An arginine from the phosphate-binding loop marks the site examined here on a Listeria protein containing a phosphotyrosine protein phosphatase I domain. The binder is a 115-residue nanobody. All structures and effects come from computation, and none is measured by experiment.

Target sequence: MNILLICTGNTCRSPMAEGILRKARPDVFVRSRGLSAKEGAPLSAEAERILRDEGLLFSHEAHQLRQEDLAWADKIFVMTAAQLALLRSIFPVEEKKFALISLEGKDIFDPFSGGEVEYRLAFDALRTAIYERFL

Starting nanobody sequence: QVQLQESGGGLVQPGGSLRLSCAASGSISSLIFMGWYRQPPGKQREWVATIFSNGFIEYADSVKGRFAISRDNAKNTVYLQMNDLKPEDTAVYYCNAAGDSEQSWGQGTQVTVSS

Predicted structure:
Amino acid sequence: MNILLICTGNTCRSPMAEGILRKARPDVFVRSRGLSAKEGAPLSAEAERILRDEGLLFSHEAHQLRQEDLAWADKIFVMTAAQLALLRSIFPVEEKKFALISLEGKDIFDPFSGGEVEYRLAFDALRTAIYERFL
Amino acid sequence: QVQLQESGGGLVQPGGSLRLSCAASGSISSLIFMGWYRQPPGKQREWVATIFSNGFIEYADSVKGRFAISRDNAKNTVYLQMNDLKPEDTAVYYCNAAGDSEQSWGQGTQVTVSS
């Protein structure tokens, strides 16, 4: 099963989610991408620190979402309702592949411009959402 | 909140051109994308074009090569240049803008392509 995870920049939420999911489900193939990524950008320092401390760190660079990623994916998970609505509008053929990562339908807020507390809250929300969905 | 003001709609003959504008105001620093949708008569609203904060642009297949989206960051305004207009481009055109957690819509501007 091929899982695609999408956030805005691909340096915070989606790589943290990728690290969590790779550990929780080593039997699936996981990619993460950004809606508005700076190609090649490294993990944010806070995301890297959390992934390292949790034993989830992996080699990652930011990549912009492309149509070949959508074709590769069996299921596509996004962080917010706004992202979901945009992607379903832009890519109507893949509409049924898209869902919020949260089964409760809650947004995973962008920790950008926040500190360690905001990043920890985002990480914990992602871990809860991924565990509920995949375990 | 973000407020959006569209302008530039009107009546044009087939083959003609129009330029739509969408000025954004309010809490615009968190916007990730702005774009255009349209609602043809009797049909559901459909996506036309999007410009992302990193400058990446996507178009619907039906408008590629004829429409061009652009942005003036100094004016917080997004434009849709529509060339080689066809009767099937007739619709109410809506500006859309979104941040991470919310979306805003304009009131719409009518474009009519008719001989």
């Amino acid at each position: 099963m091929n899982i695609l995870l999408i956030c805005t920049g691909n340096t915070c939420r989606s790589p943290m989610a990728e690290g969590i999911l790779r550990k929780a489900r080593p039997d699936v193939f996981v990619r993460s991408r950004g809606l508005s990524a700076k190609e090649g950008a490294p993990l944010s320092a806070e995301a890297e620190r959390i992934l390292r401390d949790e034993g989830l760190l992996f080699s990652h660079e930011a990549h912009q979402l492309r149509q070949e990623d959508l074709a590769w994916a069996d299921k596509i998970f996004v962080m917010t309702a706004a992202q979901l609505a945009l992607l379903r509008s832009i890519f109507p053929v893949e509409e049924k592949k898209f869902a919020l990562i949260s089964l409760e339908g809650k947004d995973i807020f962008d920790p950008f411009s926040g500190g360690e507390v905001e990043y920890r809250l985002a990480f914990d929300a992602l871990r809860t959402a991924i565990y509920e969905r995949f375990l | 909140q973000v407020q959006l003001q569209e302008s530039g709609g009107g009546l044009v003959q087939p083959g003609g051109s129009l330029r739509l504008s969408c000025a954004a105001s309010g809490s615009i620093s968190s916007l990730i994308f702005m774009g255009w949708y349209r609602q043809p008569p009797g049909k559901q609203r459909e996506w036309v074009a999007t410009i992302f904060s990193n400058g990446f642009i996507e178009y619907a297949d039906s408008v590629k090569g004829r429409f061009a989206i652009s942005r003036d960051n100094a004016k917080n305004t997004v434009y849709l240049q529509m060339n080689d207009l066809k009767p099937e481009d007739t619709a109410v055109y809506y500006c859309n803008a979104a941040g991470d957690s919310e979306q805003s819509w304009g009131q719409g501007t009518q474009v009519t392509v008719s001989s």

Numbering is sequential along each chain and follows no antibody scheme. In the starting model, the arginine, target R13, forms a salt bridge with binder D100 in CDR3. In CDR2, S53 and N54 hydrogen-bond to the target loop around S36, and F52 lies against target L35 and L86. CDR1 residues I32 and F33 meet target T8 and L86, respectively. Framework residues Y37 and W47 rest on the target helix at S89, with W47 also reaching I90. All mutations are in the binder, and each mutant is made from and compared with the running best, initially this design.

Q103V lowers computed binding sharply. The CDR3 glutamine only grazes target A82 and A85, and with valine in its place the complex cannot be modelled reliably. Such light contacts do not explain so large a loss, and the mutation is dropped.

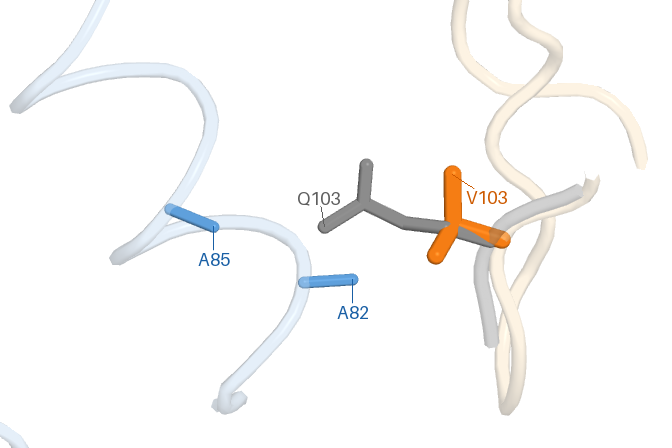
Q103V, overlaid on the earlier pose near target A82 and A85, with the old side chain gray, the new one orange and target residues blue. Throughout, dashed lines are the polar contacts of just the one model drawn; the text follows the consensus of the predictions, so the two can differ.

With N54L, predicted affinity falls. The CDR2 asparagine hydrogen-bonds to target Q64 and the backbone of target A37, while its own backbone bonds to target S36. Leucine is similar in size but has no polar side-chain atoms. The mutant has no dependable pose, plausibly because the amide's hydrogen bonds help to position this loop.

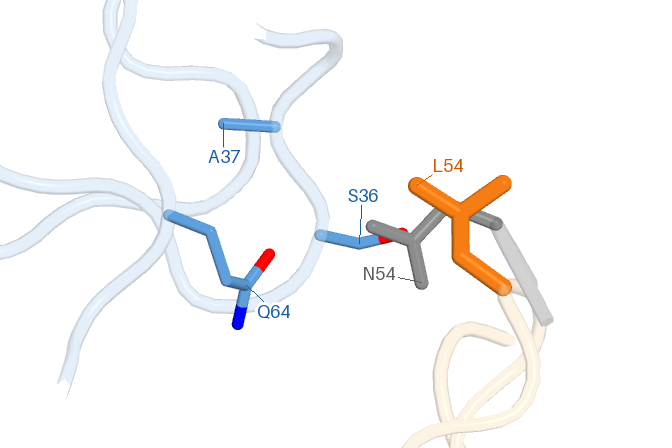
N54L beside target S36, A37 and Q64.

S53T+D100G+E102Q is predicted to bind much worse, and its placement on the target is uncertain. Originally S53 hydrogen-bonds to target S36, D100 pairs with target R13, and E102 only brushes target A82. Glycine removes the carboxylate needed for the salt bridge, which makes it a likely contributor, but this mutant cannot separate the three effects.

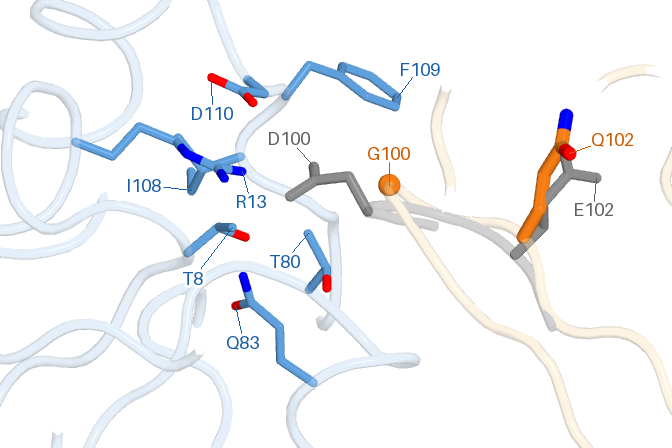
D100G and E102Q, overlaid on the earlier pose, with target R13, T80 and D110 among the residues drawn.

Computed binding goes down with G99L. This CDR3 glycine has only marginal contact with target A82, and the leucine mutant yields no trustworthy complex. A branched hydrophobic side chain may disturb the loop next to D100, although the contacts offer no direct explanation.

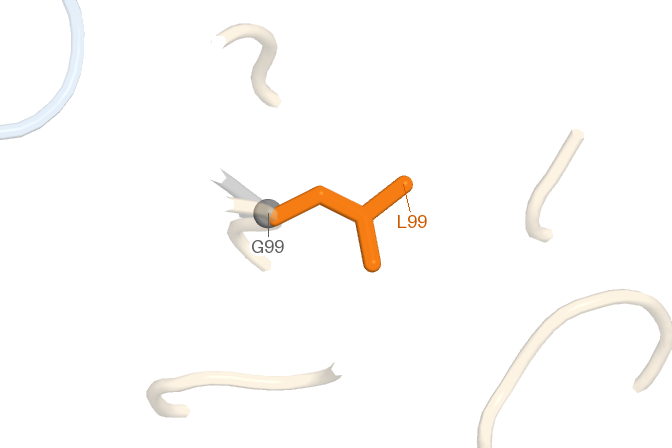
G99L, with no target residue near enough to be drawn.

For T50I+D100Q+Q103E, predicted affinity falls steeply. T50 in CDR2 sits at the fringe of target L86 and I90, and Q103 at the fringe of target A82 and A85. The mutant neutralizes the partner of target R13 and places a new negative charge by those alanines. Either could be costly, but no reliable pose is available to show what changes.

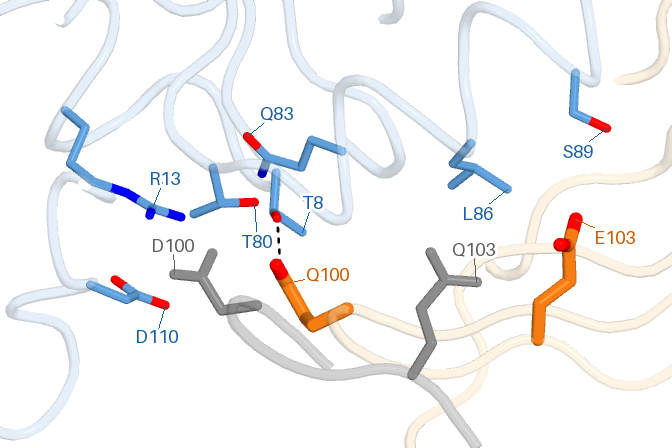
D100Q and Q103E, with target R13, T80, L86 and S89 among the residues drawn.

D100Q alone is also predicted to bind far worse, again without a well-defined complex. Besides its salt bridge to target R13, the aspartate makes a backbone hydrogen bond to target T80 and lies near the like charge of target D110. Glutamine can still form hydrogen bonds and would relieve that repulsion, so the loss suggests that pairing with the arginine matters more. This mutation is sufficient for a large drop without the other two in the preceding mutant.

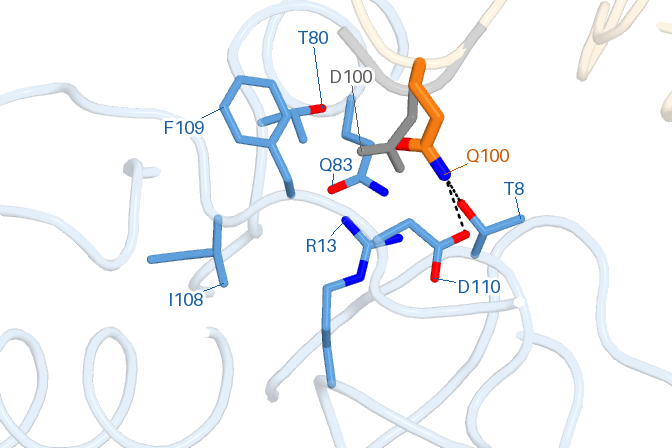
D100Q near target R13, T80, Q83 and D110.

F33Y+N54F+Q103Y sends computed binding far down. It adds a hydroxyl to the CDR1 ring that rests on target L86, replaces the amide that bonds to target A37 and Q64, and puts an aromatic ring near target A82 and A85. The resulting pose is unreliable. Losing the amide fits the N54L result, although the blame cannot be assigned to one position.

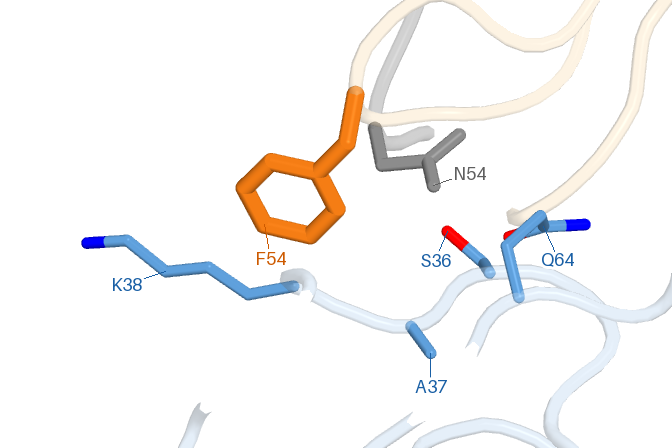
N54F beside target S36, A37, K38 and Q64.

E102D leaves predicted affinity about the same. Glutamate and the shorter aspartate both just skim target A82 and carry the same charge. This CDR3 position appears peripheral, and the running best keeps E102.

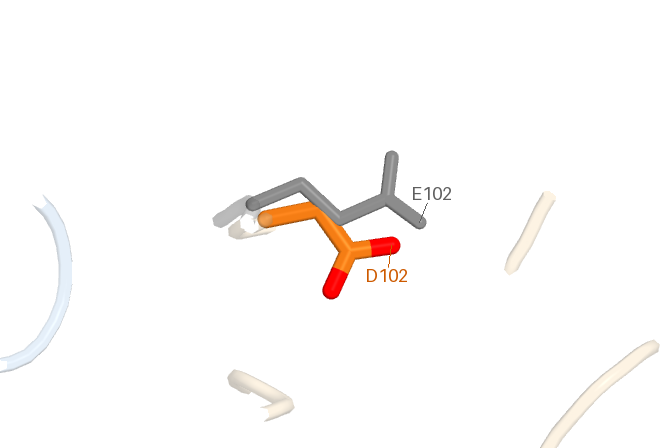
E102D, with no target residue within drawing range.

T50M+N54W+S101V is predicted to bind much worse and cannot be placed with confidence. T50 originally makes slight contact with target L86 and I90, and S101 in CDR3 with target A82, D107 and F109. N54 has the most to lose, since tryptophan is far larger and cannot reproduce the amide's bonding geometry. That reading agrees with the other replacements of N54, but the mutations are not tested separately.

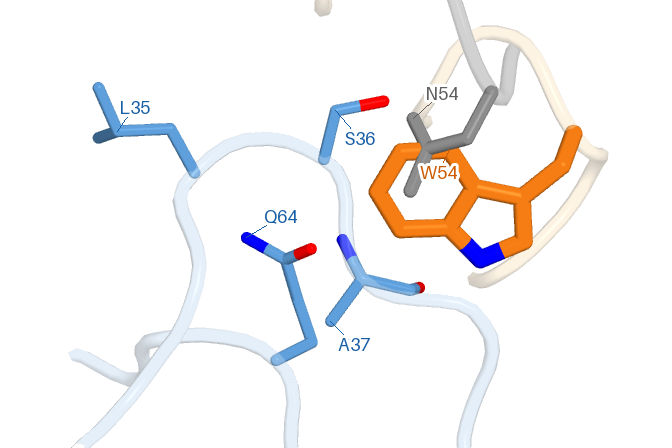
N54W beside target L35, S36, A37 and Q64.

With G99E, computed binding is essentially unchanged. The glycine's faint contact with target A82 disappears, and glutamate finds no lasting partner. Position 99 therefore accepts a sizeable side chain, which suggests that leucine's penalty arises from its shape or hydrophobicity more than from the loss of glycine. The mutation is not kept.

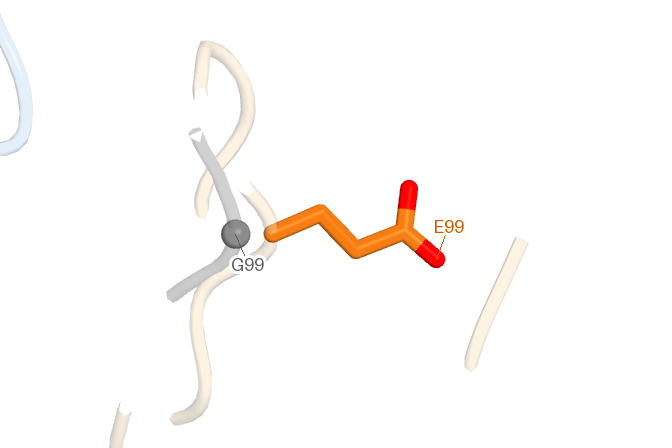
G99E, with no target residue close enough to show.

Predicted affinity falls a long way with D100Y, and no credible pose remains. Tyrosine puts a bulky, neutral ring where a small carboxylate meets target R13. Although the target belongs to a phosphotyrosine phosphatase family, an unphosphorylated tyrosine lacks the negative charge that this position appears to need.

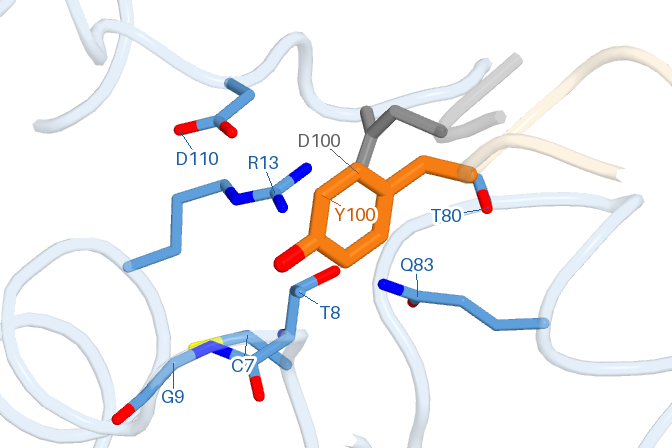
D100Y, overlaid on the earlier pose near target C7, T8, G9, R13 and D110.

F33S+G99S+S101T raises computed binding substantially and becomes the running best. The new serine at 33 only grazes target L86, where phenylalanine had rested, and binder F52 also loses its contact with that leucine. S99 and T101 make no more than slight contact with target A82. The gains appear elsewhere, as binder A98 meets target L86, T50 meets target I90, and E58 meets target F91. Removing the large ring may let the nanobody settle differently against the helix, but no mutant isolates any of the three changes.

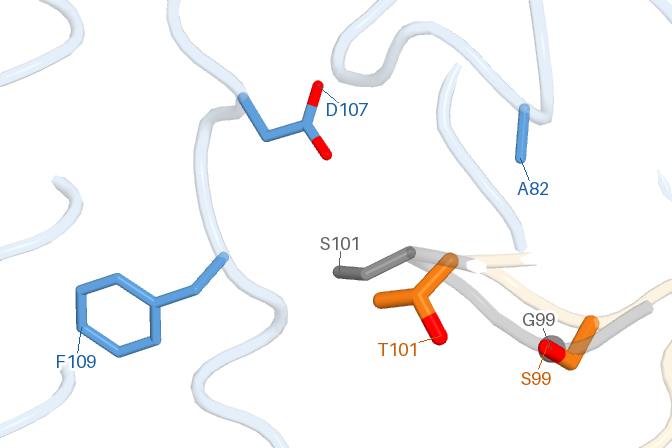
S101T and G99S with target A82, D107 and F109.

On this background, Q103I is predicted to bind better and is carried forward. Glutamine only skims target A82, A85 and L86, whereas isoleucine nestles against them. A nonpolar side chain suits this face of the helix, and the gain comes despite lost contacts of binder W47 with target S89 and binder E58 with target F91. Hydrophobicity alone is not the whole explanation, given the earlier Q103V result. Isoleucine's extra reach, the intervening mutations, or both may account for the difference.

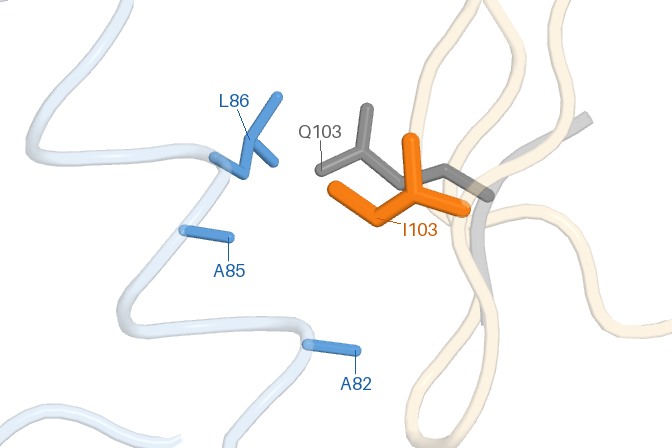
Q103I beside target A82, A85 and L86.

T50D brings predicted affinity down. Aspartate contacts target I90 as threonine does, but sets a charge against a hydrophobic side chain, probably at the cost of shedding water. The hydrogen bond from binder Y37 to target S89 is also lost, as is the contact between binder F52 and target L35. The running best retains T50.

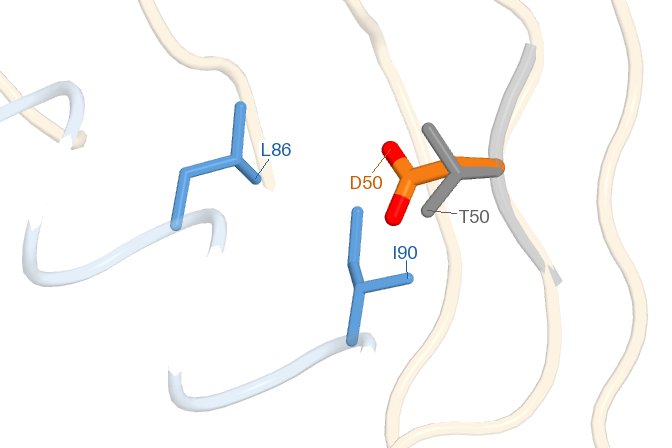
T50D beside target L86 and I90.

Computed binding goes up with E58L, which joins the running best. At this stage the CDR2 glutamate makes only glancing contact with target F91, while leucine lies firmly against it. Exchanging a carboxylate for a hydrocarbon side chain plausibly gives the aromatic ring a better partner and extends the nonpolar contact beside target I90.

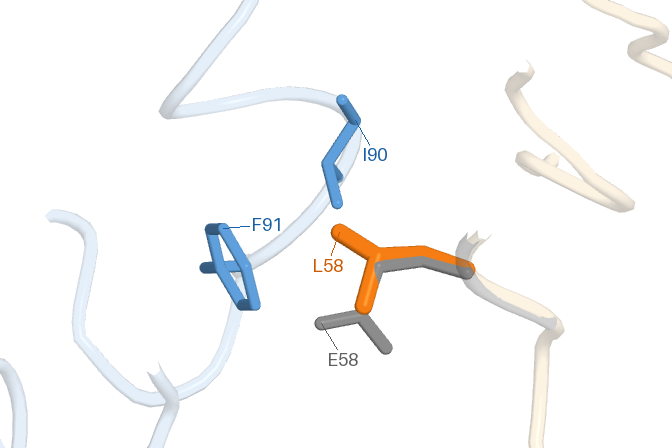
E58L beside target I90 and F91.

T50Y+S53V+D100E is predicted to bind worse. Y50 reaches target L86 as well as I90, but binder A98 loses its contact with L86, and V53 gives up the serine's hydrogen bond to target S36. Binder F52 and N54 both gain contact with that target serine. E100 preserves the salt bridge to target R13 and the hydrogen bonds to target T80 and Q83 that aspartate makes in the running best. It adds a bond to target T8, but also presses against the negatively charged target D110. Charge repulsion, the lost serine bond or crowding by tyrosine could each outweigh the new contacts, and none of the mutations is kept.

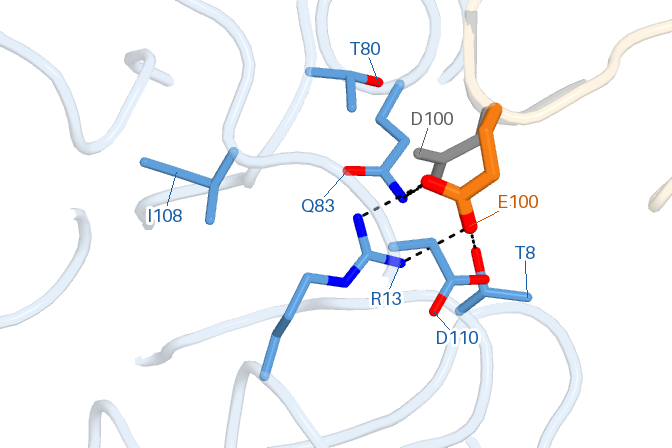
D100E among target T8, R13, T80, Q83 and D110.

S53G makes no appreciable difference to predicted affinity. Serine hydrogen-bonds to target S36, and glycine maintains a bond to the same residue through its backbone. The hydroxyl thus seems dispensable when the main chain can take over. The running best stays with serine.

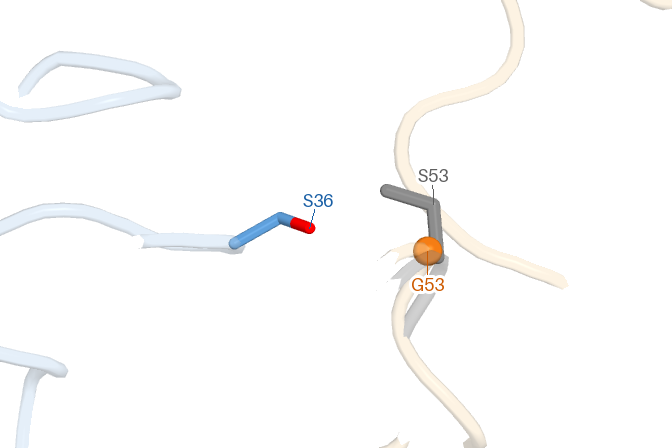
S53G beside target S36.

With F56Y, computed binding holds steady. Either aromatic ring at this CDR2 position lies against target Q64 and R66, and the added hydroxyl forms no new hydrogen bond. The ring appears to supply the contact, and phenylalanine is retained.

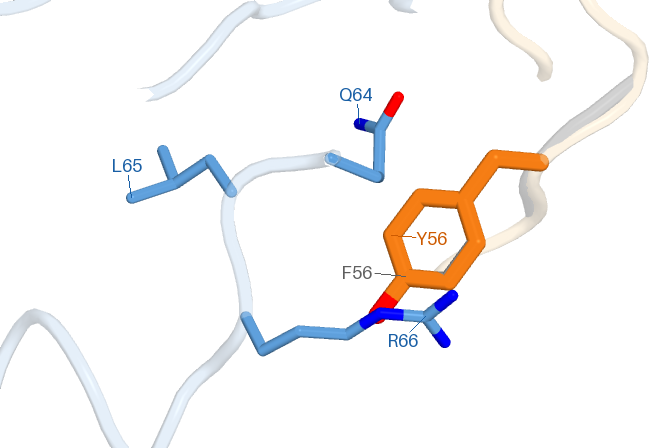
F56Y beside target Q64, L65 and R66.

The best design overall is F33S+E58L+G99S+S101T+Q103I. It is predicted to bind far better than the starting nanobody, and its interface is modelled with confidence.

Final nanobody sequence: QVQLQESGGGLVQPGGSLRLSCAASGSISSLISMGWYRQPPGKQREWVATIFSNGFILYADSVKGRFAISRDNAKNTVYLQMNDLKPEDTAVYYCNAASDTEISWGQGTQVTVSS

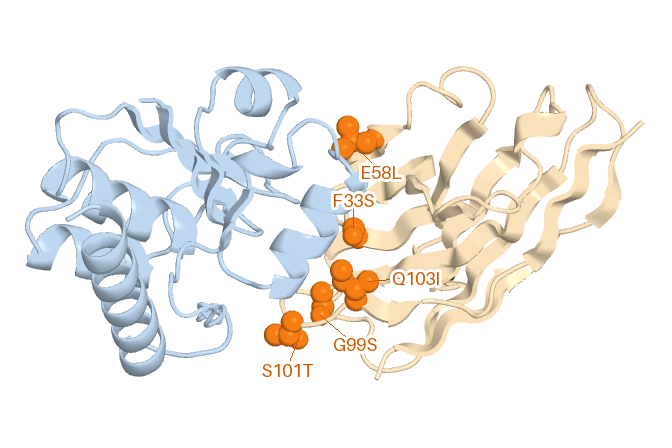
The whole final complex, with the target pale blue, the binder pale orange and the side chains that differ from the start as orange spheres.

The predictions favor a binder that combines polar anchors with nonpolar coverage of the target's helix. One anchor is an aspartate at binder position 100, paired with target R13 and hydrogen-bonded to target T80 and Q83. The other is an asparagine at 54, bonded to target S36, A37 and Q64, with serine or glycine beside it at 53. Along the helix and the adjoining loop, the favored arrangement has binder I103 against target A82, A85 and L86, binder A98 against L86, binder W47 and T50 against I90, and binder L58 against F91. Binder Y37 hydrogen-bonds to target S89, binder I32 and F52 cover target L35, and either phenylalanine or tyrosine at 56 meets target Q64 and R66. Serine at 33 and 99 and threonine at 101 are supported only as a set.

The predictions argue against a neutral residue at 100, a hydrophobic replacement for N54, a negative charge at 50 and leucine at 99. Valine at 103 is disfavored in the starting background, and glutamate at 100, tested only in combination, risks repulsion from target D110. The clearest individual gains in computed binding come from placing a well-fitting aliphatic side chain where a polar one only skims a hydrophobic patch, while leaving both anchors intact.